Engineer: The starting design is a 63-residue minibinder against the flagellar protein FliJ from Ignavibacteria.

Target: MSKFNYRFESIKKIKDSLEKKAAKELAEIDAFIERQRQEYNQVVERGNNTKRDISHEKLSSFELKFIKGYEEDLKQQLLLIKLKINQLELKKDEKMIELVQKSKENKMFGTLKENHLEIFQLNENKIEMDSINEMATQKYIRGNR

Starting binder: MSKLERIARRQYSNLVAQERSLRRQLADDDDDDDDEELREALAKVSKSRRRAARTIREFVRQS

The predicted pose of the binder on its target:
């Protein structure tokens, strides 16, 4: 009894740990995506702040050229952040498939464990009943005393 | 130092960080299919960094 429960408990613990690890990896990707979205908004805000800071100033041709280049640079940075988010979303999809597979394996192991436990208990009950019947037969053969 | 010079210096630092990030992605990516887009982006960021450096030098020269 305890050996049977210990072996299944040990395997179940490993399966649960692997499933939890996969779920944690998914959560870490989501956190990274959220940090990228926050960075995106911060870059947009920097551009808006610069426009407000210079909106009432007369700028030289040199300064206007700088501002135009700066705005182009911010647009490029926004595109790079979007590309990174898209890459992370694809990686998230891959990890989601992995988690579903591990969750399915864990459920299948749980079903096998329950079926095996049921078969084990039925066999133990049969062994017990066979022993009782053998005792009764021996008592009958020797005669009741 | 002027406000625009401070913005230019900060942008230079941001562009250096962007270059490092792109170079790291190129080193980690063993798939040739994605590298063309990353190399084009790196070239654009490097051009922008050099432009930012020239802009900062001009602000310093004028001051």
């Amino acid at each position: 009894m305890s050996k049977f429960n210990y072996r299944f408990e040990s395997i179940k613990k490993i399966k649960d740990s692997l499933e939890k690890k996969a779920a944690k990896e998914l959560a870490e990707i989501d956190a990274f995506i959220e940090r990228q979205r926050q960075e995106y908004n911060q870059v947009v805000e920097r551009g808006n702040n610069t426009k407000r800071d210079i909106s009432h100033e007369k700028l030289s041709s040199f300064e206007l050229k700088f501002i135009k280049g700066y705005e182009e640079d911010l647009k490029q940075q926004l595109l790079l952040i979007k590309l990174k988010i898209n890459q992370l979303e694809l990686k998230k999809d891959e990890k989601m498939i992995e988690l579903v597979q591990k969750s399915k394996e864990n459920k299948m192991f749980g079903t096998l464990k329950e079926n095996h436990l049921e078969i084990f208990q039925l066999n133990e009950n049969k062994i017990e009943m066979d022993s009782i019947n053998e005792m009764a037969t021996q008592k009958y053969i020797r005669g009741n005393r | 130092m002027s406000k625009l010079e401070r913005i230019a210096r900060r942008q230079y630092s941001n562009l250096v960080a962007q270059e490092r990030s792109l170079r790291r992605q190129l080193a980690d990516d063993d798939d040739d299919d994605d590298d063309e887009e990353l190399r084009e982006a790196l070239a654009k960021v490097s051009k922008s960094r050099r432009r930012a450096a020239r802009t900062i030098r001009e602000f310093v020269r004028q001051s």

How does it sit?

Analyst: Two binder helices lie against a mostly helical site. From the first, K3 meets target D53, L4 meets E63, F66 and I67, I7 meets F66 and Y70, A8 meets F66, Q11 meets Y70, and Q18 meets Q77. From the second, T55, E58 and F59 surround target F62, while S48 hydrogen-bonds to target D73 and R51 forms a salt bridge with it. All the structures and outcomes here are computed, and none has been tested experimentally.

Engineer: Binder K3, in the first helix, rests against target D53. Evaluate K3→L: better binder, worse, or equivalent?

Analyst: Better, by prediction, so it becomes the current lead. Leucine still touches D53. The lysine had no salt bridge there, so a compact nonpolar side chain may fill the spot at little cost.

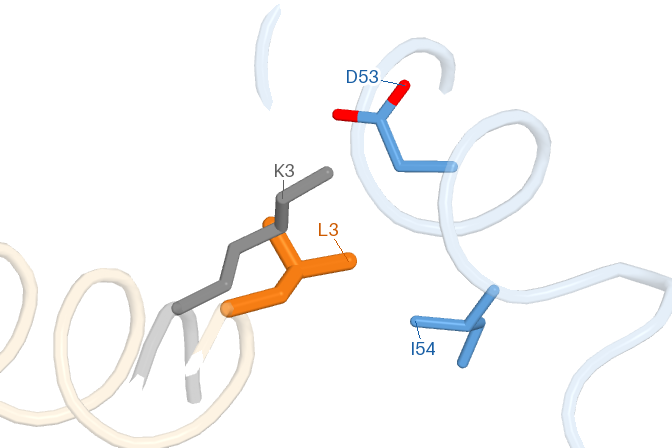
K3→L beside target D53 and I54, with the old side chain gray, the new one orange and target residues blue. Only one of the repeated predictions is pictured each time, with dashes for its possible hydrogen bonds; the discussion ignores those that don't recur across predictions.

Engineer: In that helix, A8 touches target F66 and Q25 grazes target K84. Could A8→D with Q25→I give a tighter hold?

Analyst: No, a far looser predicted hold, with no reliable placement of the binder. Forcing a charge against an aromatic ring is a plausible cause, but the two mutations came together.

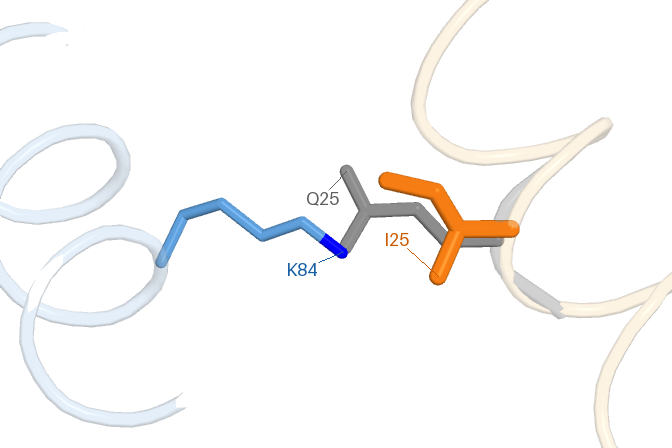
Q25→I near target K84, with the variant laid onto the earlier design's pose.

Engineer: Quick sanity check on Q25→E alone, at that glancing contact with target K84: gain, loss, or wash?

Analyst: A predicted wash, so Q25 stays. Glutamate also just brushes K84, probably too loosely for the opposite charges to matter.

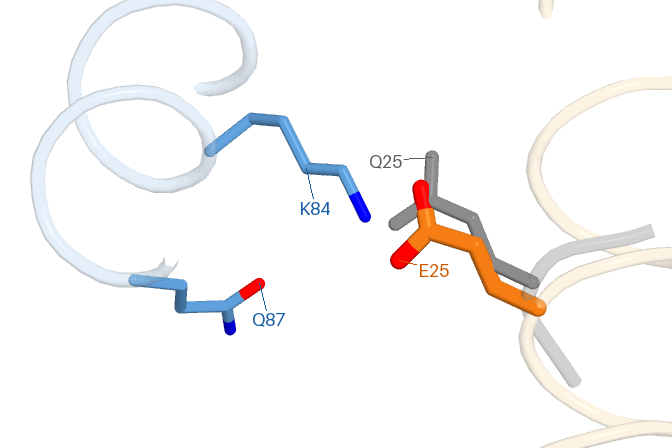
Q25→E near target K84 and Q87.

Engineer: Midway along the first helix, Q11 leans on target Y70 and L15 skims target D73. Say whether Q11→G with L15→M hurts or helps.

Analyst: It hurts the prediction badly, leaving no dependable pose. Glycine removes the side chain that met Y70 and tends to destabilize helices, though methionine may share the blame.

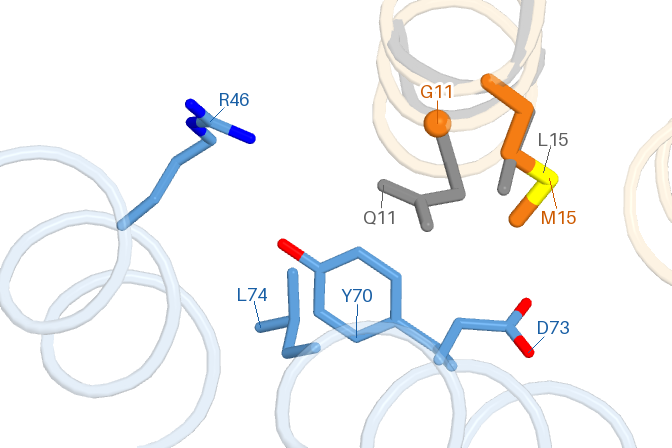
Q11→G and L15→M near target R46, Y70, D73 and L74, laid onto the earlier design's pose.

Engineer: Binder R10 sits near the like charge of target R46, and S48 hydrogen-bonds to target D73. What is the expected outcome of R10→Y with S48→E?

Analyst: Probably much diminished binding, and the pose is uncertain. Replacing a hydrogen-bond donor with a negative charge beside D73 could outweigh any relief near R46, but neither mutation is isolated.

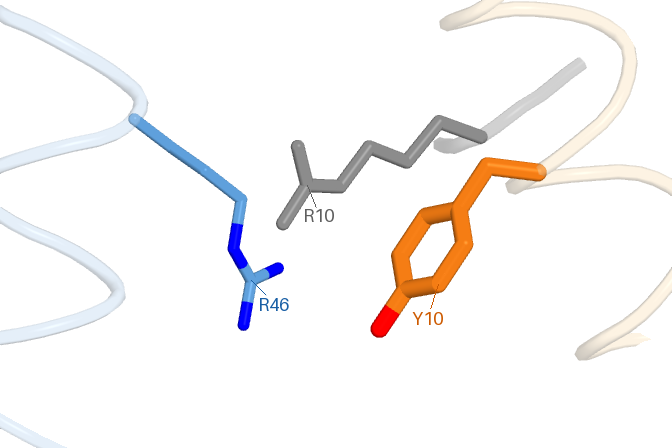
R10→Y near target R46.

Engineer: The lead's L3 contacts target D53, and D34, in the binder's loop, hardly reaches target Q87. Is L3→F with D34→E deleterious?

Analyst: Yes, it is predicted to be. Yet F3 adds target I54, E34 lies against Q87 and hydrogen-bonds to it, and binder I7 picks up target T50. These added contacts don't explain the decline.

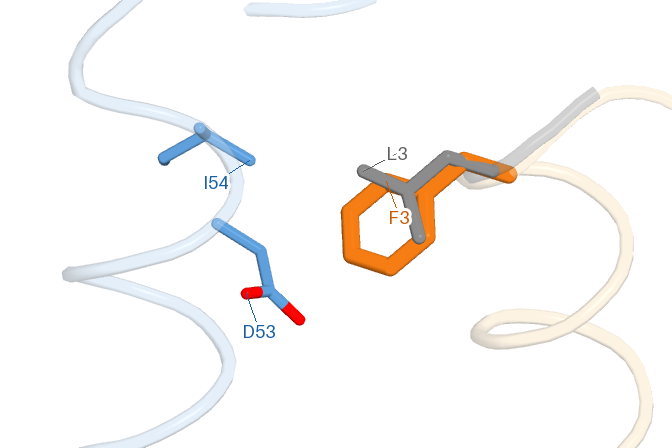
L3→F beside target D53 and I54.

Engineer: T55, in the second helix, lies against target F62 and F66. Evaluate T55→I: better, worse, or equivalent?

Analyst: A worse binder, as modelled. Isoleucine meets the same rings, so the contacts give no clear reason. Its extra bulk may fit poorly, however suitable a nonpolar group looks there.

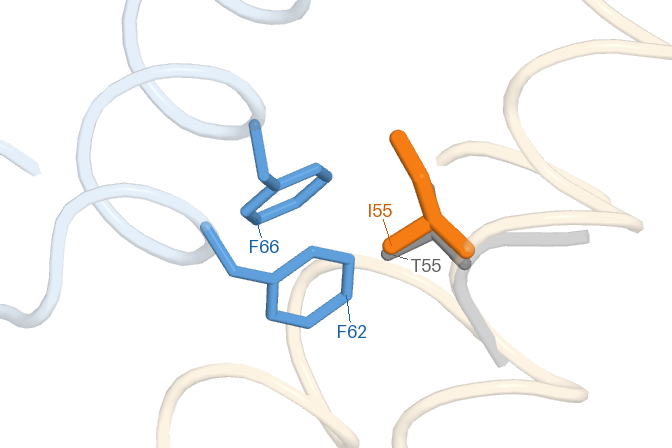
T55→I against target F62 and F66.

Engineer: In the current lead, Q18 on the first helix both touches and hydrogen-bonds to target Q77. Could Q18→R tighten the hold?

Analyst: No, the predicted hold is looser. Arginine keeps both interactions, so any penalty may come from its charge or its longer, more flexible chain.

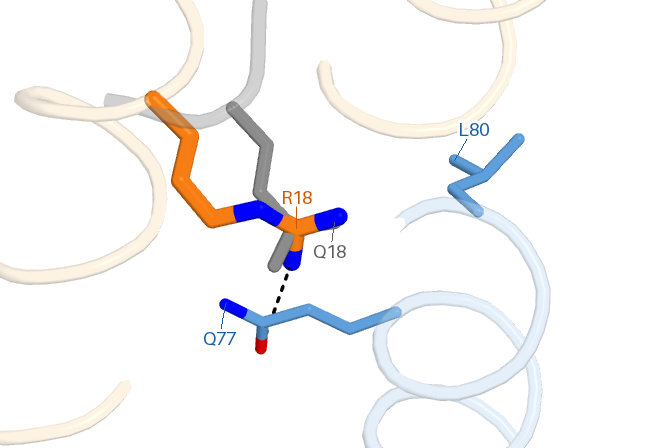
Q18→R near target Q77 and L80.

Engineer: Binder L4 now contacts target E63 and I67, and A41, in the second helix, contacts target L80. Quick check on L4→Y with A41→P: gain, loss, or wash?

Analyst: A predicted loss. Y4 keeps its partners and adds target I54 and L59, while P41 stays on L80. Binder I7 also gains target T50, and F59 gains target F66. Proline may strain the helix enough to cancel all that, though tyrosine isn't cleared.

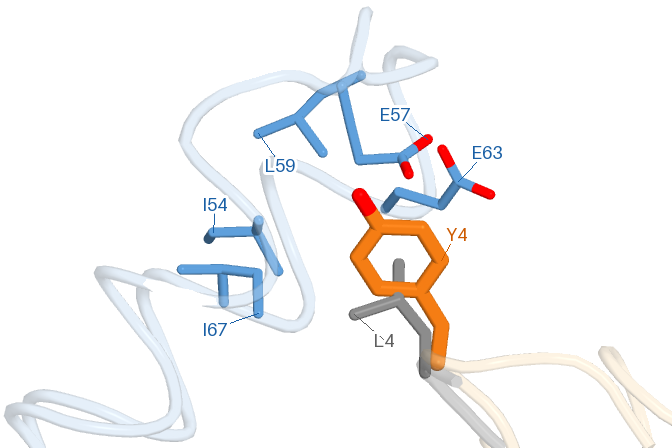
L4→Y among target I54, E57, L59, E63 and I67.

Engineer: Take L4 again, on target E63 and I67, plus A8, on target F66. Does L4→M with A8→L hurt or help?

Analyst: It is predicted to hurt greatly, and no trustworthy pose emerges. Both variants that enlarge A8 fare this way, suggesting little room beside F66, although each carries another mutation.

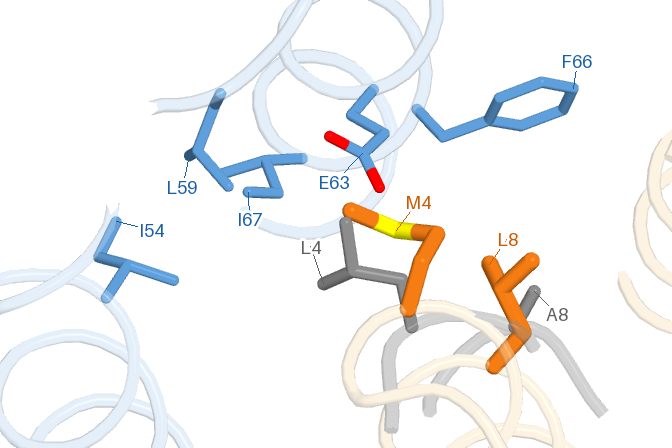
L4→M and A8→L among target I54, L59, E63, F66 and I67.

Engineer: N14, in the first helix, only brushes target R46. What should we expect from N14→L?

Analyst: Probably much weaker binding. Leucine also just brushes R46, but binder Q18 loses its packing against target Q77 and T55 loses target F62, while K44 gains target Q76. That suggests a shift across the interface, so even a marginal contact position can matter.

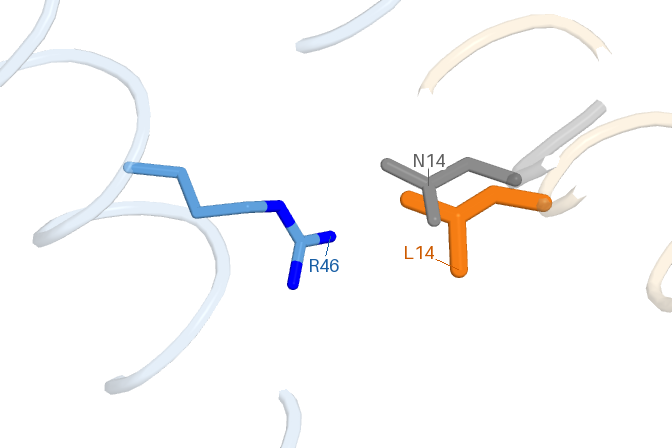
N14→L near target R46.

Engineer: Along the same helix, I7 rests on target F66 and Y70, and L22 grazes target L80. Is I7→V with L22→M deleterious?

Analyst: Yes, according to the prediction. V7 keeps both rings and M22 still only grazes L80. Again binder K44 gains target Q76 and Q18 loses its packing against target Q77. Valine may fill the aromatic patch less well, but its effect can't be separated from methionine's.

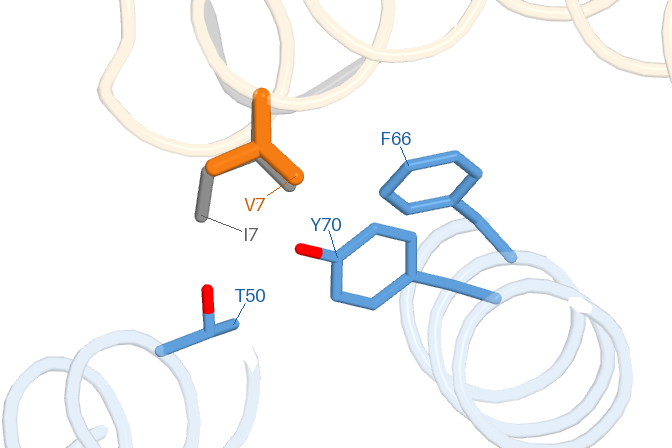
I7→V near target T50, F66 and Y70.

Engineer: Binder R10 is near target R46, and Q18 has its hydrogen bond to target Q77. Evaluate R10→K with Q18→A: better, worse, or equivalent?

Analyst: Far worse in the model, with no credible placement. Lysine retains the like charge, and alanine's side chain cannot hydrogen-bond. I suspect the alanine, without proof from this pair.

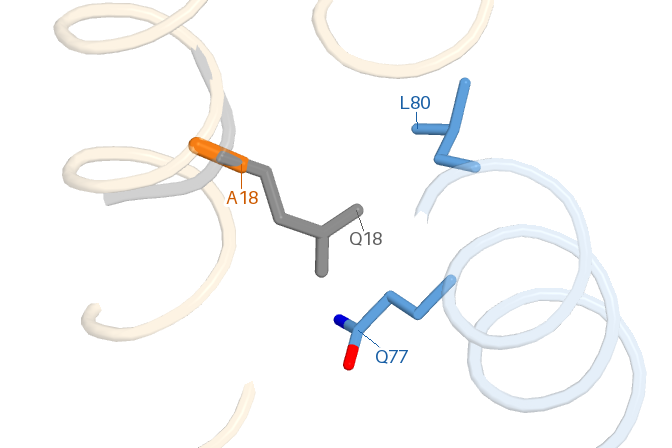
Q18→A near target Q77 and L80.

Engineer: Could L3→P with Q18→T give a tighter hold? Those binder residues currently meet target D53 and Q77, respectively.

Analyst: No, a far looser one is predicted. Neither new residue keeps a stable target contact, although binder L4 gains target I54 and I7 gains target T50. Proline may disturb the start of the helix, and threonine may be too short to reach Q77.

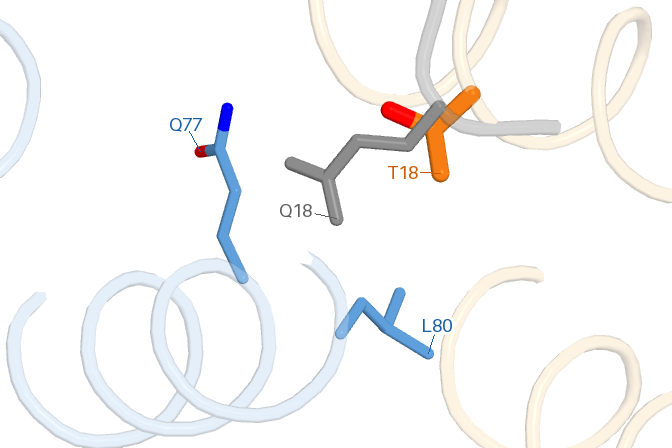
Q18→T near target Q77 and L80.

Engineer: Sanity check on Q18→N alone, shortening the amide that bonds to target Q77: gain, loss, or wash?

Analyst: A large predicted loss. Asparagine merely skims target E39 and Q77, and the hydrogen bond is gone. Reach seems to matter, which fits alanine and threonine too, while arginine suggests that reach alone isn't enough.

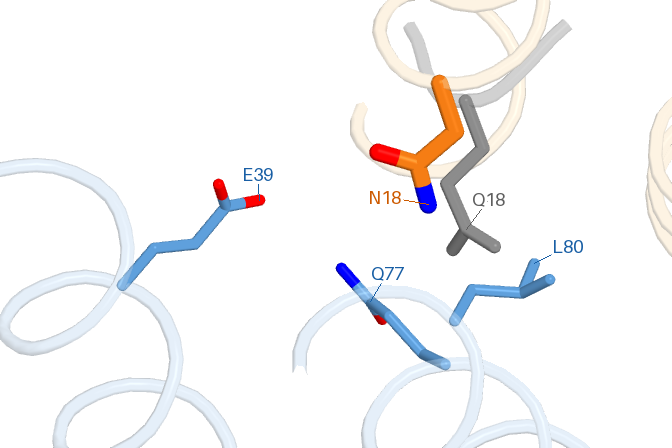
Q18→N near target E39, Q77 and L80.

Engineer: Binder Q11 lies on target Y70, and T55 on target F62 and F66. Say whether Q11→N with T55→D hurts or helps.

Analyst: It helps in the prediction, and both mutations enter the current lead. N11 keeps Y70 and adds a hydrogen bond to target D73, while D55 keeps both rings. Binder L15, L22 and F59 settle against target D73, L80 and F66, respectively. Meanwhile L4 loses target I67, F59 loses target E63, and Q18 loses its hydrogen bond to target Q77. The shorter amide may suit D73, but neither mutation can be credited alone, and the contacts don't explain how aspartate suits those rings.

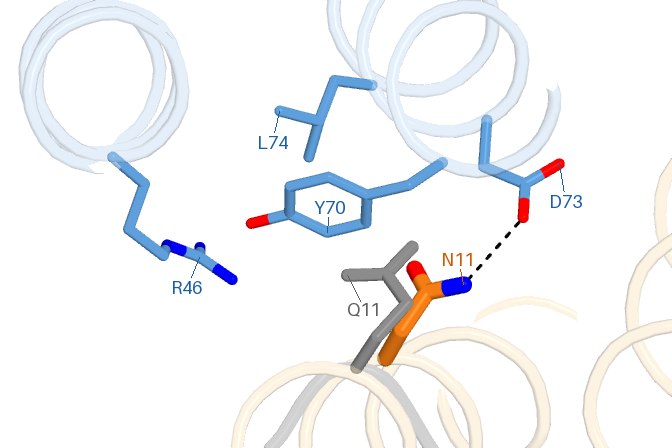
Q11→N among target R46, Y70, D73 and L74.

Engineer: In this lead, the binder's loop residue D34 has no persistent target contact. What is the expected outcome of D34→K?

Analyst: Probably unchanged binding, so D34 stays. Lysine reaches target Q87 and hydrogen-bonds to it, but an exposed bond from a loop may offer little over bonding to water.

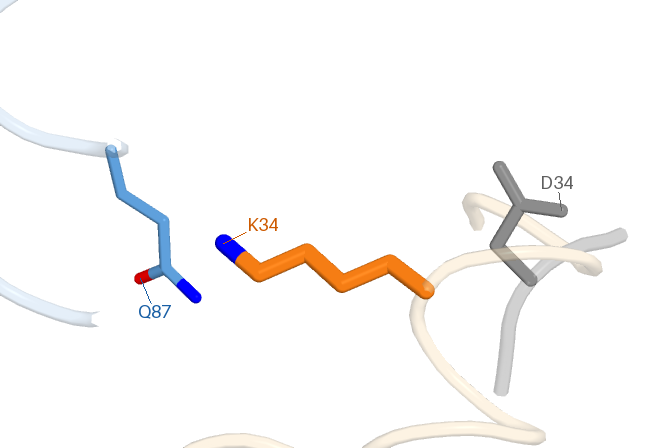
D34→K near target Q87.

Engineer: Which design comes out best overall?

Analyst: The one carrying K3→L, Q11→N and T55→D. It is predicted to bind far better than the start, and its interface is modelled with confidence.

Final binder: MSLLERIARRNYSNLVAQERSLRRQLADDDDDDDDEELREALAKVSKSRRRAARDIREFVRQS

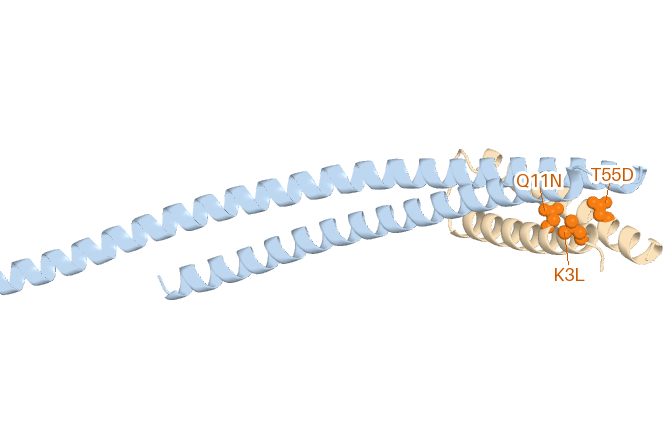
The final complex, with the target pale blue, the binder pale orange and side chains that differ from the start as orange spheres.

Engineer: So what does this target want from a binder?

Analyst: The predictions favor close coverage of target F62, F66 and Y70. Binder L4, I7, A8 and F59 supply nonpolar surface, apparently best kept small at position 8, with N11, D55 and E58 also against the rings. Target D73 takes polar partners: hydrogen bonds from binder N11 and S48 and a salt bridge from R51, which also bonds to the backbone of target G69. Further along, binder L15, Q18, L22 and E37 meet target D73, Q77, L80 and L83, respectively.

Glutamine is favored at binder position 18, though its hydrogen bond is absent from the final model. Leucine is favored over lysine at position 3, though it is no longer among the final contacts. The predictions argue against leucine at 14, isoleucine at 55, and a shorter side chain or arginine at 18. More tentatively, since the evidence comes from paired mutations, they argue against bulk or charge at 8, an acid at 48, and glycine or proline in the helices. Changes at the fringe, near target K84 and Q87, bring no predicted benefit, and extra contacts alone are a poor guide to a better design.